Designing a nanobody against a YCII-related protein

The site on this target, a YCII-related domain-containing protein from Alteromonadales, poses a mixed chemical problem. Aromatic and aliphatic side chains on its helices lie among charged groups, next to a loop and a strand. A binder has to cover the greasy parts while finding partners for the polar groups it takes away from water.

Target sequence: MLVQFHCIDNVPSQQDKRLENLGAHLAWVEVNMAQICVAGPLKQGEQIVGSLYILDAPSVQQAKTLLFSDPYYLADIWASISIQTFNAYAGNWVGGKNWPTQ

Starting nanobody sequence: EVQLVESGGGLVQPGGSLTLSCAASGFISEESLMAWYRQAPGKKRELVAAINFTGVTRYMDSVKGRFTISRDNAKNSVYLQMNSLRAEDTAVYYCARRDPDYGGLLSWGQGTLVTVSS

The two are predicted to dock like this:
């Protein structure tokens, strides 16, 4: 199943913590690439203000267990994390049309 | 509301050891990040160590190999073992809890003073 995580950075800017933890974060991404459908920073203008993850896991709890081991999470970068299941019904990243026909 | 109470601070000589304890007055959520922060006079509060619910840890560079964070969910407690203490470790140490389910609410203890001095 797919689980979406919308992570909002603490204020003020967390860019220093992001840079400090980038090596460990990228290592975590590489180890877990098979479960990561998409991940990246969210920007407002040129400023990073959060992160977006869509993870593929057997359950929401297993997706949470994965994200909560991210070095960025352990560095306390995020003020909040919004969590929803996701259906990939449309998009050129997911093979076009996958929506229900009834 | 969960209250966090730190203990174990005190005066210690350089090279010495202390164990800090943090007791919660309620159930620590399985998903909470538990952490120790410290604040020296005239400096910003900084993250020292953090531990997630499965025991994965993170340390600031200057304490790696000297400090160990642990948690005991059955006792609603978090610990910081501090070894090979240096004068630069002198600070008020705060236990902290962040719960992402409540809009990222950060809860603090009142702090415990650690003084490293000869």

Numbering runs sequentially along each chain and follows no antibody scheme. All structures and changes in binding described here are computed predictions, not experimental observations.

At the start, binder L33, L47, V56 and R58 cover the target's helical stretch from Y73 to A75. Binder Y37 and R98 engage target D76, and binder E31 forms a salt bridge with target K64. Each mutant is built from, and compared with, the best design so far, called the incumbent. The nanobody's binding loops are CDR1, CDR2 and CDR3.

1. Q: What do L33Y in CDR1 and N52A and F53Y in CDR2 do together? A: They are predicted to destabilize the complex greatly. In the incumbent, binder L33 rests on target Y73, L74 and D76, binder N52 hydrogen-bonds to the backbone of target F68, and binder F53 lies against target T65 and F68. The mutant cannot be placed reliably, so its contacts are unknown. Crowding by tyrosine at 33 is one possible cause. The starting design stays.

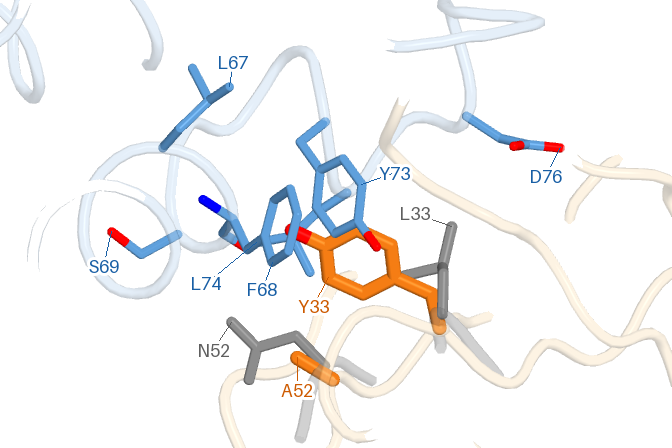
L33Y and N52A laid onto the incumbent's pose near target F68, Y73, L74 and D76, with old side chains gray, new ones orange and target residues blue. Each close-up shows one of several predicted models, with close polar atoms joined by dashes; the discussion ignores those that don't recur across predictions.

2. Q: How does V56F in CDR2 fare? A: It comes out behind in the prediction. The binder's valine sits against target L74, while the phenylalanine version has no dependable position on the target. Both side chains are hydrophobic, which suggests that the trouble is the ring's size or shape.

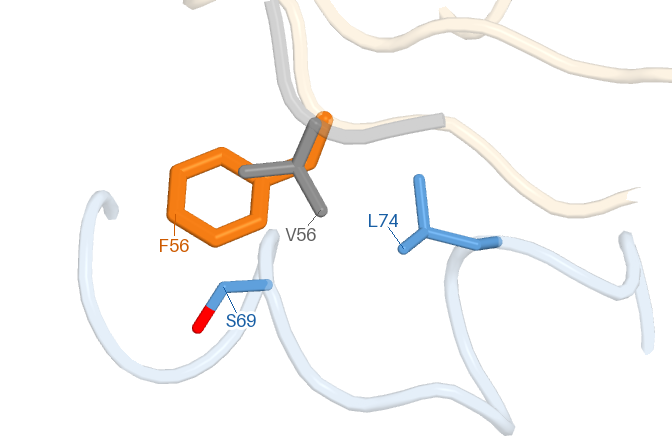
V56F beside target S69 and L74.

3. Q: What follows from E30D in CDR1, N52S in CDR2 and P100Y in CDR3? A: This mutant is predicted to bind far better and becomes the incumbent. Binder E30 has no steady partner, whereas the shorter D30 forms a salt bridge with target K64. Binder S52 gives up the hydrogen bond to target F68 and only grazes the surface, and binder F53 also leaves F68. Proline at 100 packs only against target I81, but tyrosine spreads across Y73, W78, A79, S80 and I81 and hydrogen-bonds to the W78 backbone. That broad contact plausibly outweighs the losses, though this mutant alone cannot divide the credit.

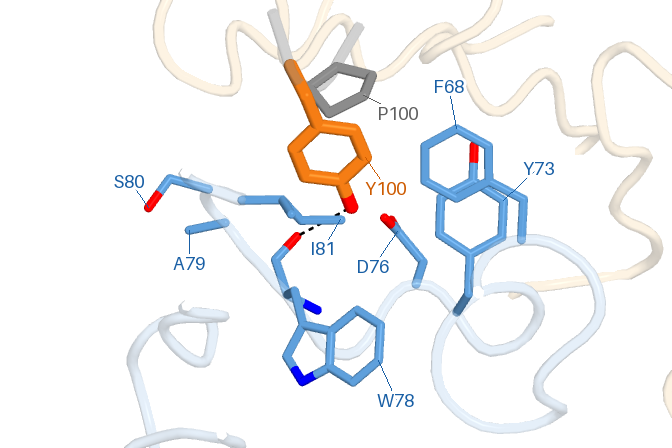
P100Y among target Y73, W78, A79, S80 and I81.

4. Q: What does F53Y do by itself? A: It is predicted to be harmless, with no clear gain, so F53 stays. Neither ring at this CDR2 position now makes steady contact, and the added hydroxyl probably faces water. A close approach between two negative residues, binder framework D61 and target E20, disappears without evident benefit.

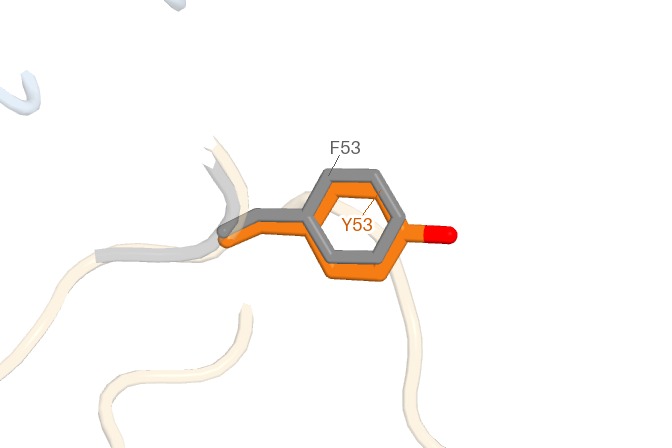
F53Y, with no target residue near enough to be drawn.

5. Q: What happens with Y100P, which restores the original CDR3 residue? A: It is expected to hurt badly. The ring contacts with target Y73 and W78 through I81 are taken away, along with the backbone hydrogen bond, and no trustworthy pose emerges. Because binder D30 and S52 remain, this shows that the incumbent's predicted binding depends heavily on Y100.

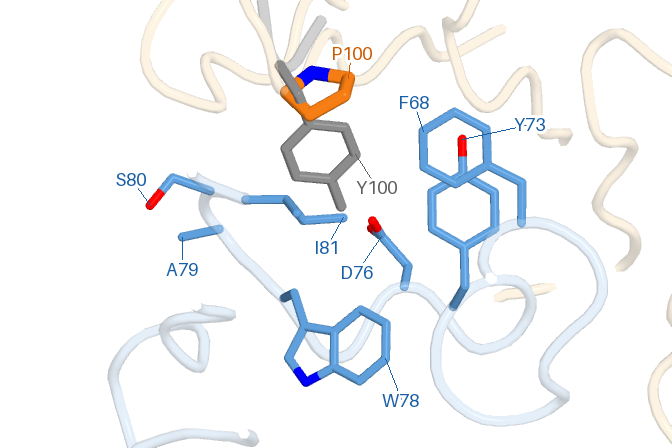
Y100P near target Y73, W78 and I81.

6. Q: How does R58K in CDR2 compare? A: It comes out about level in the prediction, and R58 is retained. Like arginine, lysine hydrogen-bonds to target N21 and lies along L74 and A75. Both offer a long aliphatic stem ending in a positive hydrogen-bond donor, which appears to be enough here. Binder D61 again moves away from target E20.

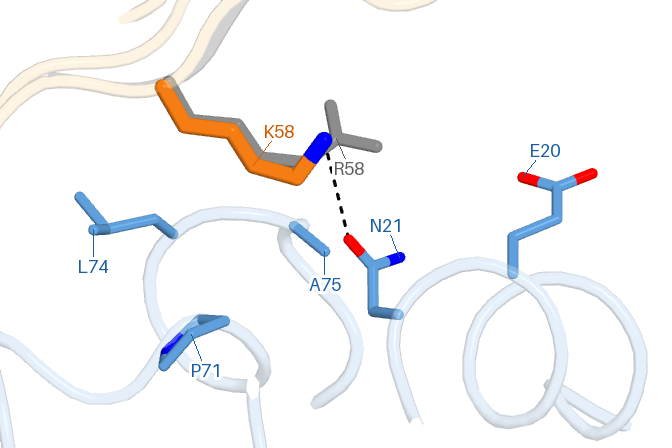
R58K with target E20, N21, L74 and A75.

7. Q: What is the effect of combining D30E, T54D and Y100F? A: The mutant is predicted to bind much worse. Binder residue 30 trades its salt bridge with target K64 for a hydrogen bond to Q61. In CDR2, residue 54 goes from brushing target T65 to hydrogen-bonding with it. Binder F100 keeps the ring contacts but cannot bond to the backbone of target W78. The new hydrogen bonds, and the separation of binder D61 from target E20, apparently fail to repay these losses.

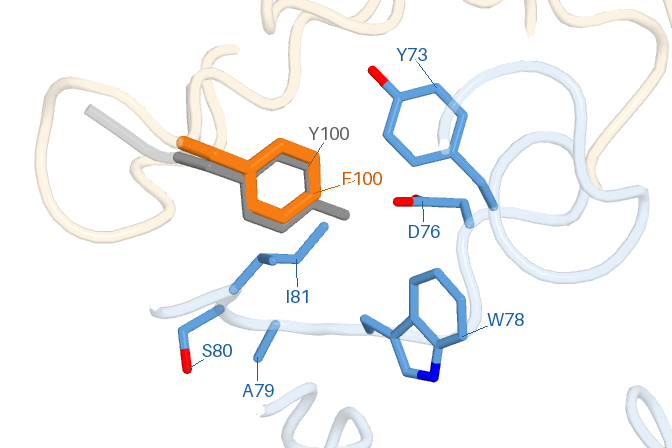
Y100F near target Y73, W78, A79 and I81.

8. Q: Where do S32Y in CDR1, R58T in CDR2 and G104M in CDR3 leave the design? A: It comes out far behind in the prediction. In the incumbent, binder S32 makes a backbone hydrogen bond with target Y73, binder R58 reaches target N21, and binder G104 skims target A79. Threonine may be too short for that reach, and the other substitutions add bulk, but without a reliable pose the cause stays open.

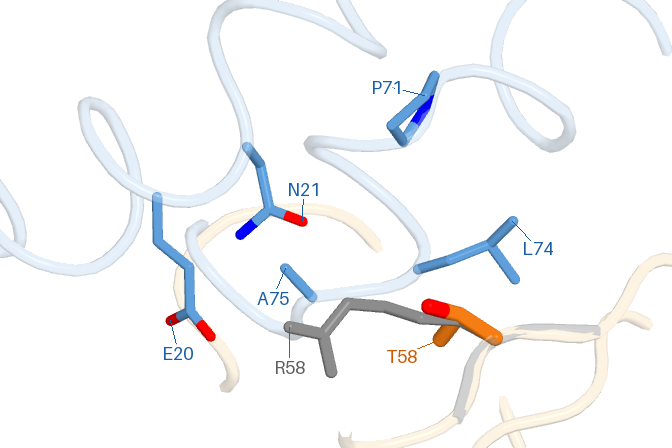
R58T laid onto the incumbent's pose beside target N21, L74 and A75.

9. Q: What does Y100F do alone? A: It is predicted to be harmful. Phenylalanine covers the same target residues as tyrosine, and the only contact lost is the hydrogen bond to the backbone of target W78. This isolates the hydroxyl and suggests that its bond adds to what the ring provides. The larger setback in mutant 7 implies a further cost there from D30E, T54D or both.

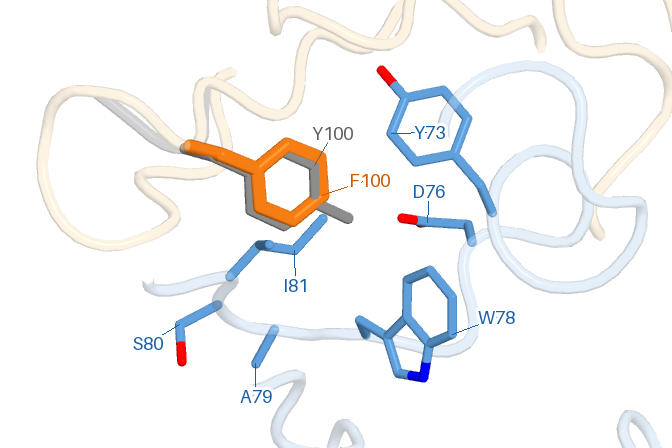
Y100F with target Y73, D76, W78 and S80.

10. Q: How do S32R, V56I and R58A fare as a set? A: They are expected to hurt considerably. Binder R32 loses the backbone hydrogen bond with target Y73, while binder I56 preserves valine's packing against target S69 and L74. Alanine at 58 gives up target N21 and A75 and scarcely reaches L74. Binder Y100 also loses its bond to target W78, and binder D61 parts from target E20. Lost hydrogen bonds and packing probably explain the result, but no single mutation can be blamed.

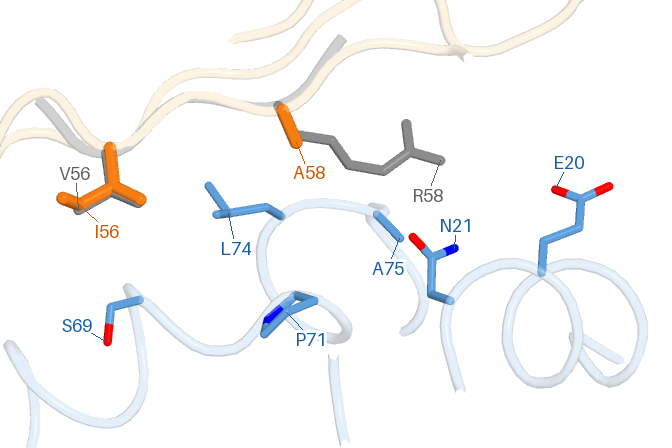
R58A and V56I near target N21, S69, L74 and A75.

11. Q: What about S32R with S52D and Y100N? A: This combination is predicted to destabilize the complex severely, and its pose is unresolved. Asparagine lacks the ring that binder Y100 lays across target Y73 and W78. The other mutations put charges in place of small binder serines, S32 by target Y73 and S52 by target F68, Y73 and L74, where shedding water could be costly.

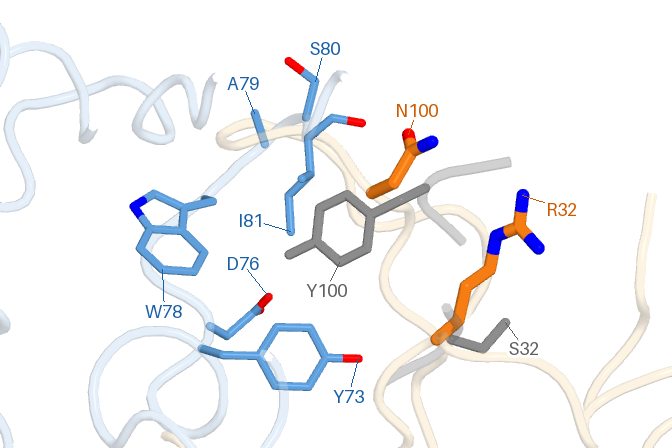
Y100N and S32R laid onto the incumbent's pose near target Y73, W78 and I81.

12. Q: How does Y100V compare with the incumbent? A: It is predicted to bind far worse. Valine touches target F68 and I81, in place of tyrosine's wide footprint and hydrogen bond. The nanobody shifts, separating binder D30 from target K64 and binder D61 from target E20. Hydrophobicity alone seems insufficient without the reach of a ring.

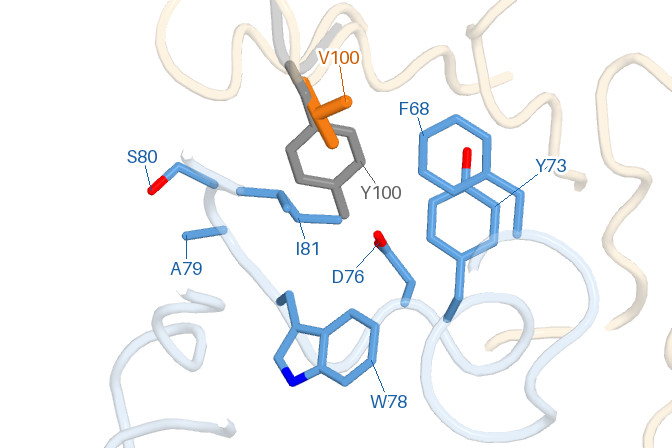
Y100V among target F68, Y73, W78 and I81.

13. Q: What does S32T in CDR1 do? A: It comes out ahead in the prediction and is carried into the new incumbent. Serine's backbone hydrogen bond with target Y73 gives way to a light touch. Binder E31 also loses its backbone bond with Y73, and binder Y100 stops packing against target A79. These contacts do not explain the gain. Threonine's extra methyl might steady the loop, but that is conjecture.

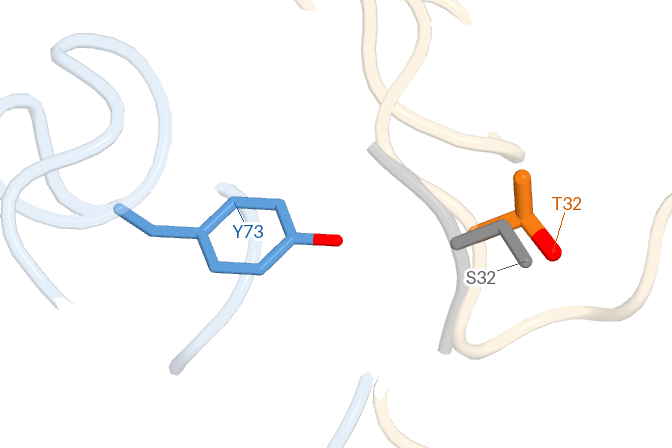
S32T beside target Y73.

14. Q: What happens with Y100T? A: It is predicted to be very harmful. The pose changes, and binder residue 100 leaves target Y73, W78, S80 and I81 to lie against R18 and L19. Threonine has a hydroxyl, but presumably holds it too close to the main chain to copy tyrosine's bond, and it has no ring.

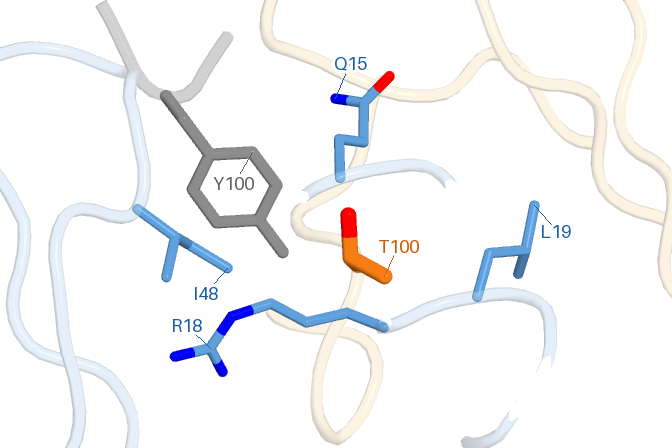
Y100T near target R18 and L19, with the incumbent laid onto the mutant's pose.

15. Q: How does S52F in CDR2 fare? A: It comes out far behind in the prediction. The binder's serine makes only glancing contact with target F68, Y73 and L74, and the mutant finds no convincing placement. Those neighbors are hydrophobic, yet the gap may be too small for a ring. Light contact does not guarantee spare room.

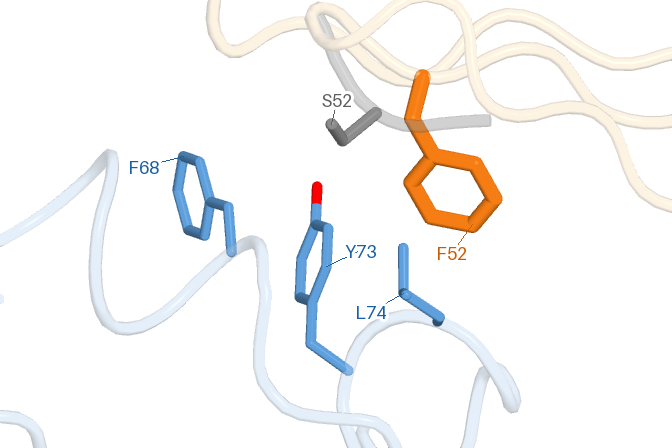
S52F with target F68, Y73 and L74.

16. Q: What results from D30E, E31Y and R58H? A: The mutant is predicted to bind worse. Binder E30 keeps the salt bridge with target K64 but lacks the hydrogen bond to Q61 that D30 now makes. Binder Y31 still lies against target K64, but exchanges a salt bridge for a hydrogen bond and leaves F68. Binder H58 covers target L74 and A75 without bonding to N21. Although binder Y100 regains target A79, the poorer polar pairing probably matters more.

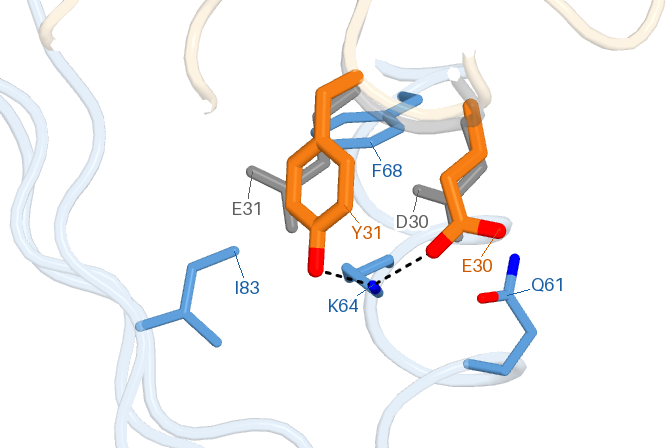
E31Y and D30E near target Q61, K64 and F68.

17. Q: What do D30G and L33V in CDR1 do alongside A50S in CDR2? A: They are expected to hurt greatly, and no reliable new contacts can be assigned. Glycine removes the carboxylate that engages target Q61 and K64. Valine shortens the side chain covering target Y73, L74 and D76, and serine adds polarity where alanine just meets target L74. Any of these could contribute.

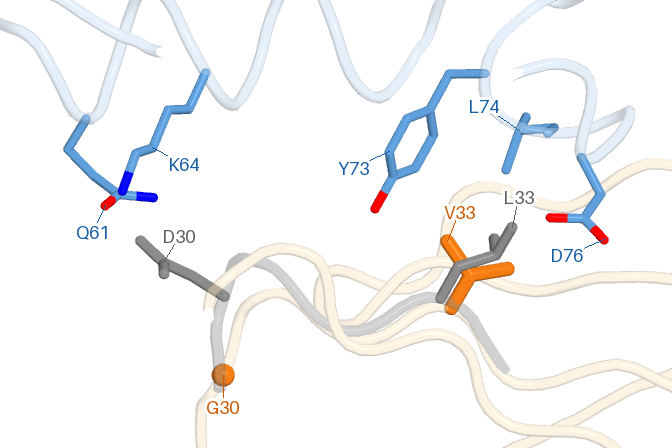
L33V and D30G with target Q61, K64, Y73, L74 and D76.

18. Q: What is the effect of L33F, A50G and, in CDR3, R98H? A: They are predicted to destabilize the complex strongly, leaving its arrangement uncertain. Binder R98 hydrogen-bonds to target N10 and forms a salt bridge with D76, roles that a shorter, mostly neutral histidine is unlikely to fill. Phenylalanine may also crowd leucine's place on target Y73 and L74, even with the methyl of binder A50 removed. These effects cannot be separated.

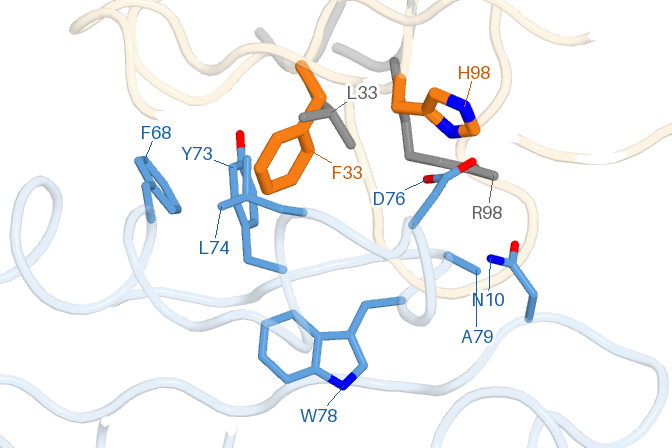
L33F and R98H laid onto the incumbent's pose near target N10, Y73, L74 and D76.

The best design overall is mutant 13. It carries E30D, S32T, N52S and P100Y and is predicted to bind far better than the starting nanobody.

Final sequence: EVQLVESGGGLVQPGGSLTLSCAASGFISDETLMAWYRQAPGKKRELVAAISFTGVTRYMDSVKGRFTISRDNAKNSVYLQMNSLRAEDTAVYYCARRDYDYGGLLSWGQGTLVTVSS

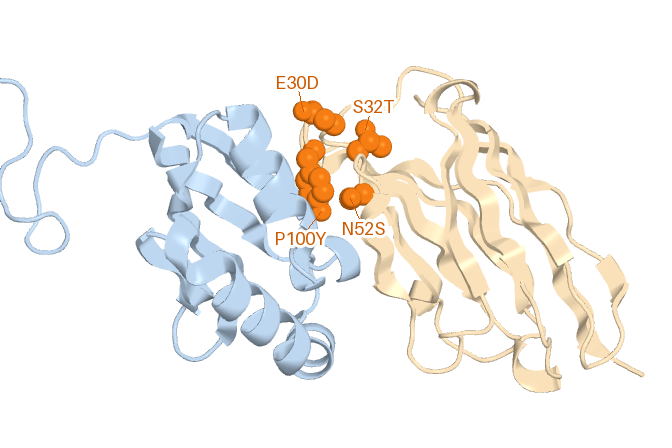
The final complex, with the target pale blue, the binder pale orange and the side chains that differ from the start shown as orange spheres.

The predictions favor, most clearly, tyrosine at binder position 100, with its ring against target Y73, W78, S80 and I81 and its hydroxyl bonded to the W78 backbone. Phenylalanine is only a partial substitute, and proline, valine and threonine fall far short. At binder position 58, they favor a long hydrogen-bond donor, arginine or lysine, that crosses target L74 and A75 to reach N21.

The favored design also places acidic binder D30 and E31 at target K64, binder Y37 and R98 at target D76, and aliphatic binder L33, L47 and V56 around target L74 and A75. Support for these choices is mostly less direct, since positions 30, 31, 33 and 98 change only in combinations, and 37 and 47 are untested.

Elsewhere on the binder, the predictions favor threonine over serine at 32, accommodate serine at 52, and accept either phenylalanine or tyrosine at 53. They argue against phenylalanine at 52 or 56, and against sets of mutations that strip away the polar partners of target N21, K64 or D76. In these models, the target is best served by compact side chains over its hydrophobic helical patch, complementary charges around it, and a tyrosine where its loop meets the strand.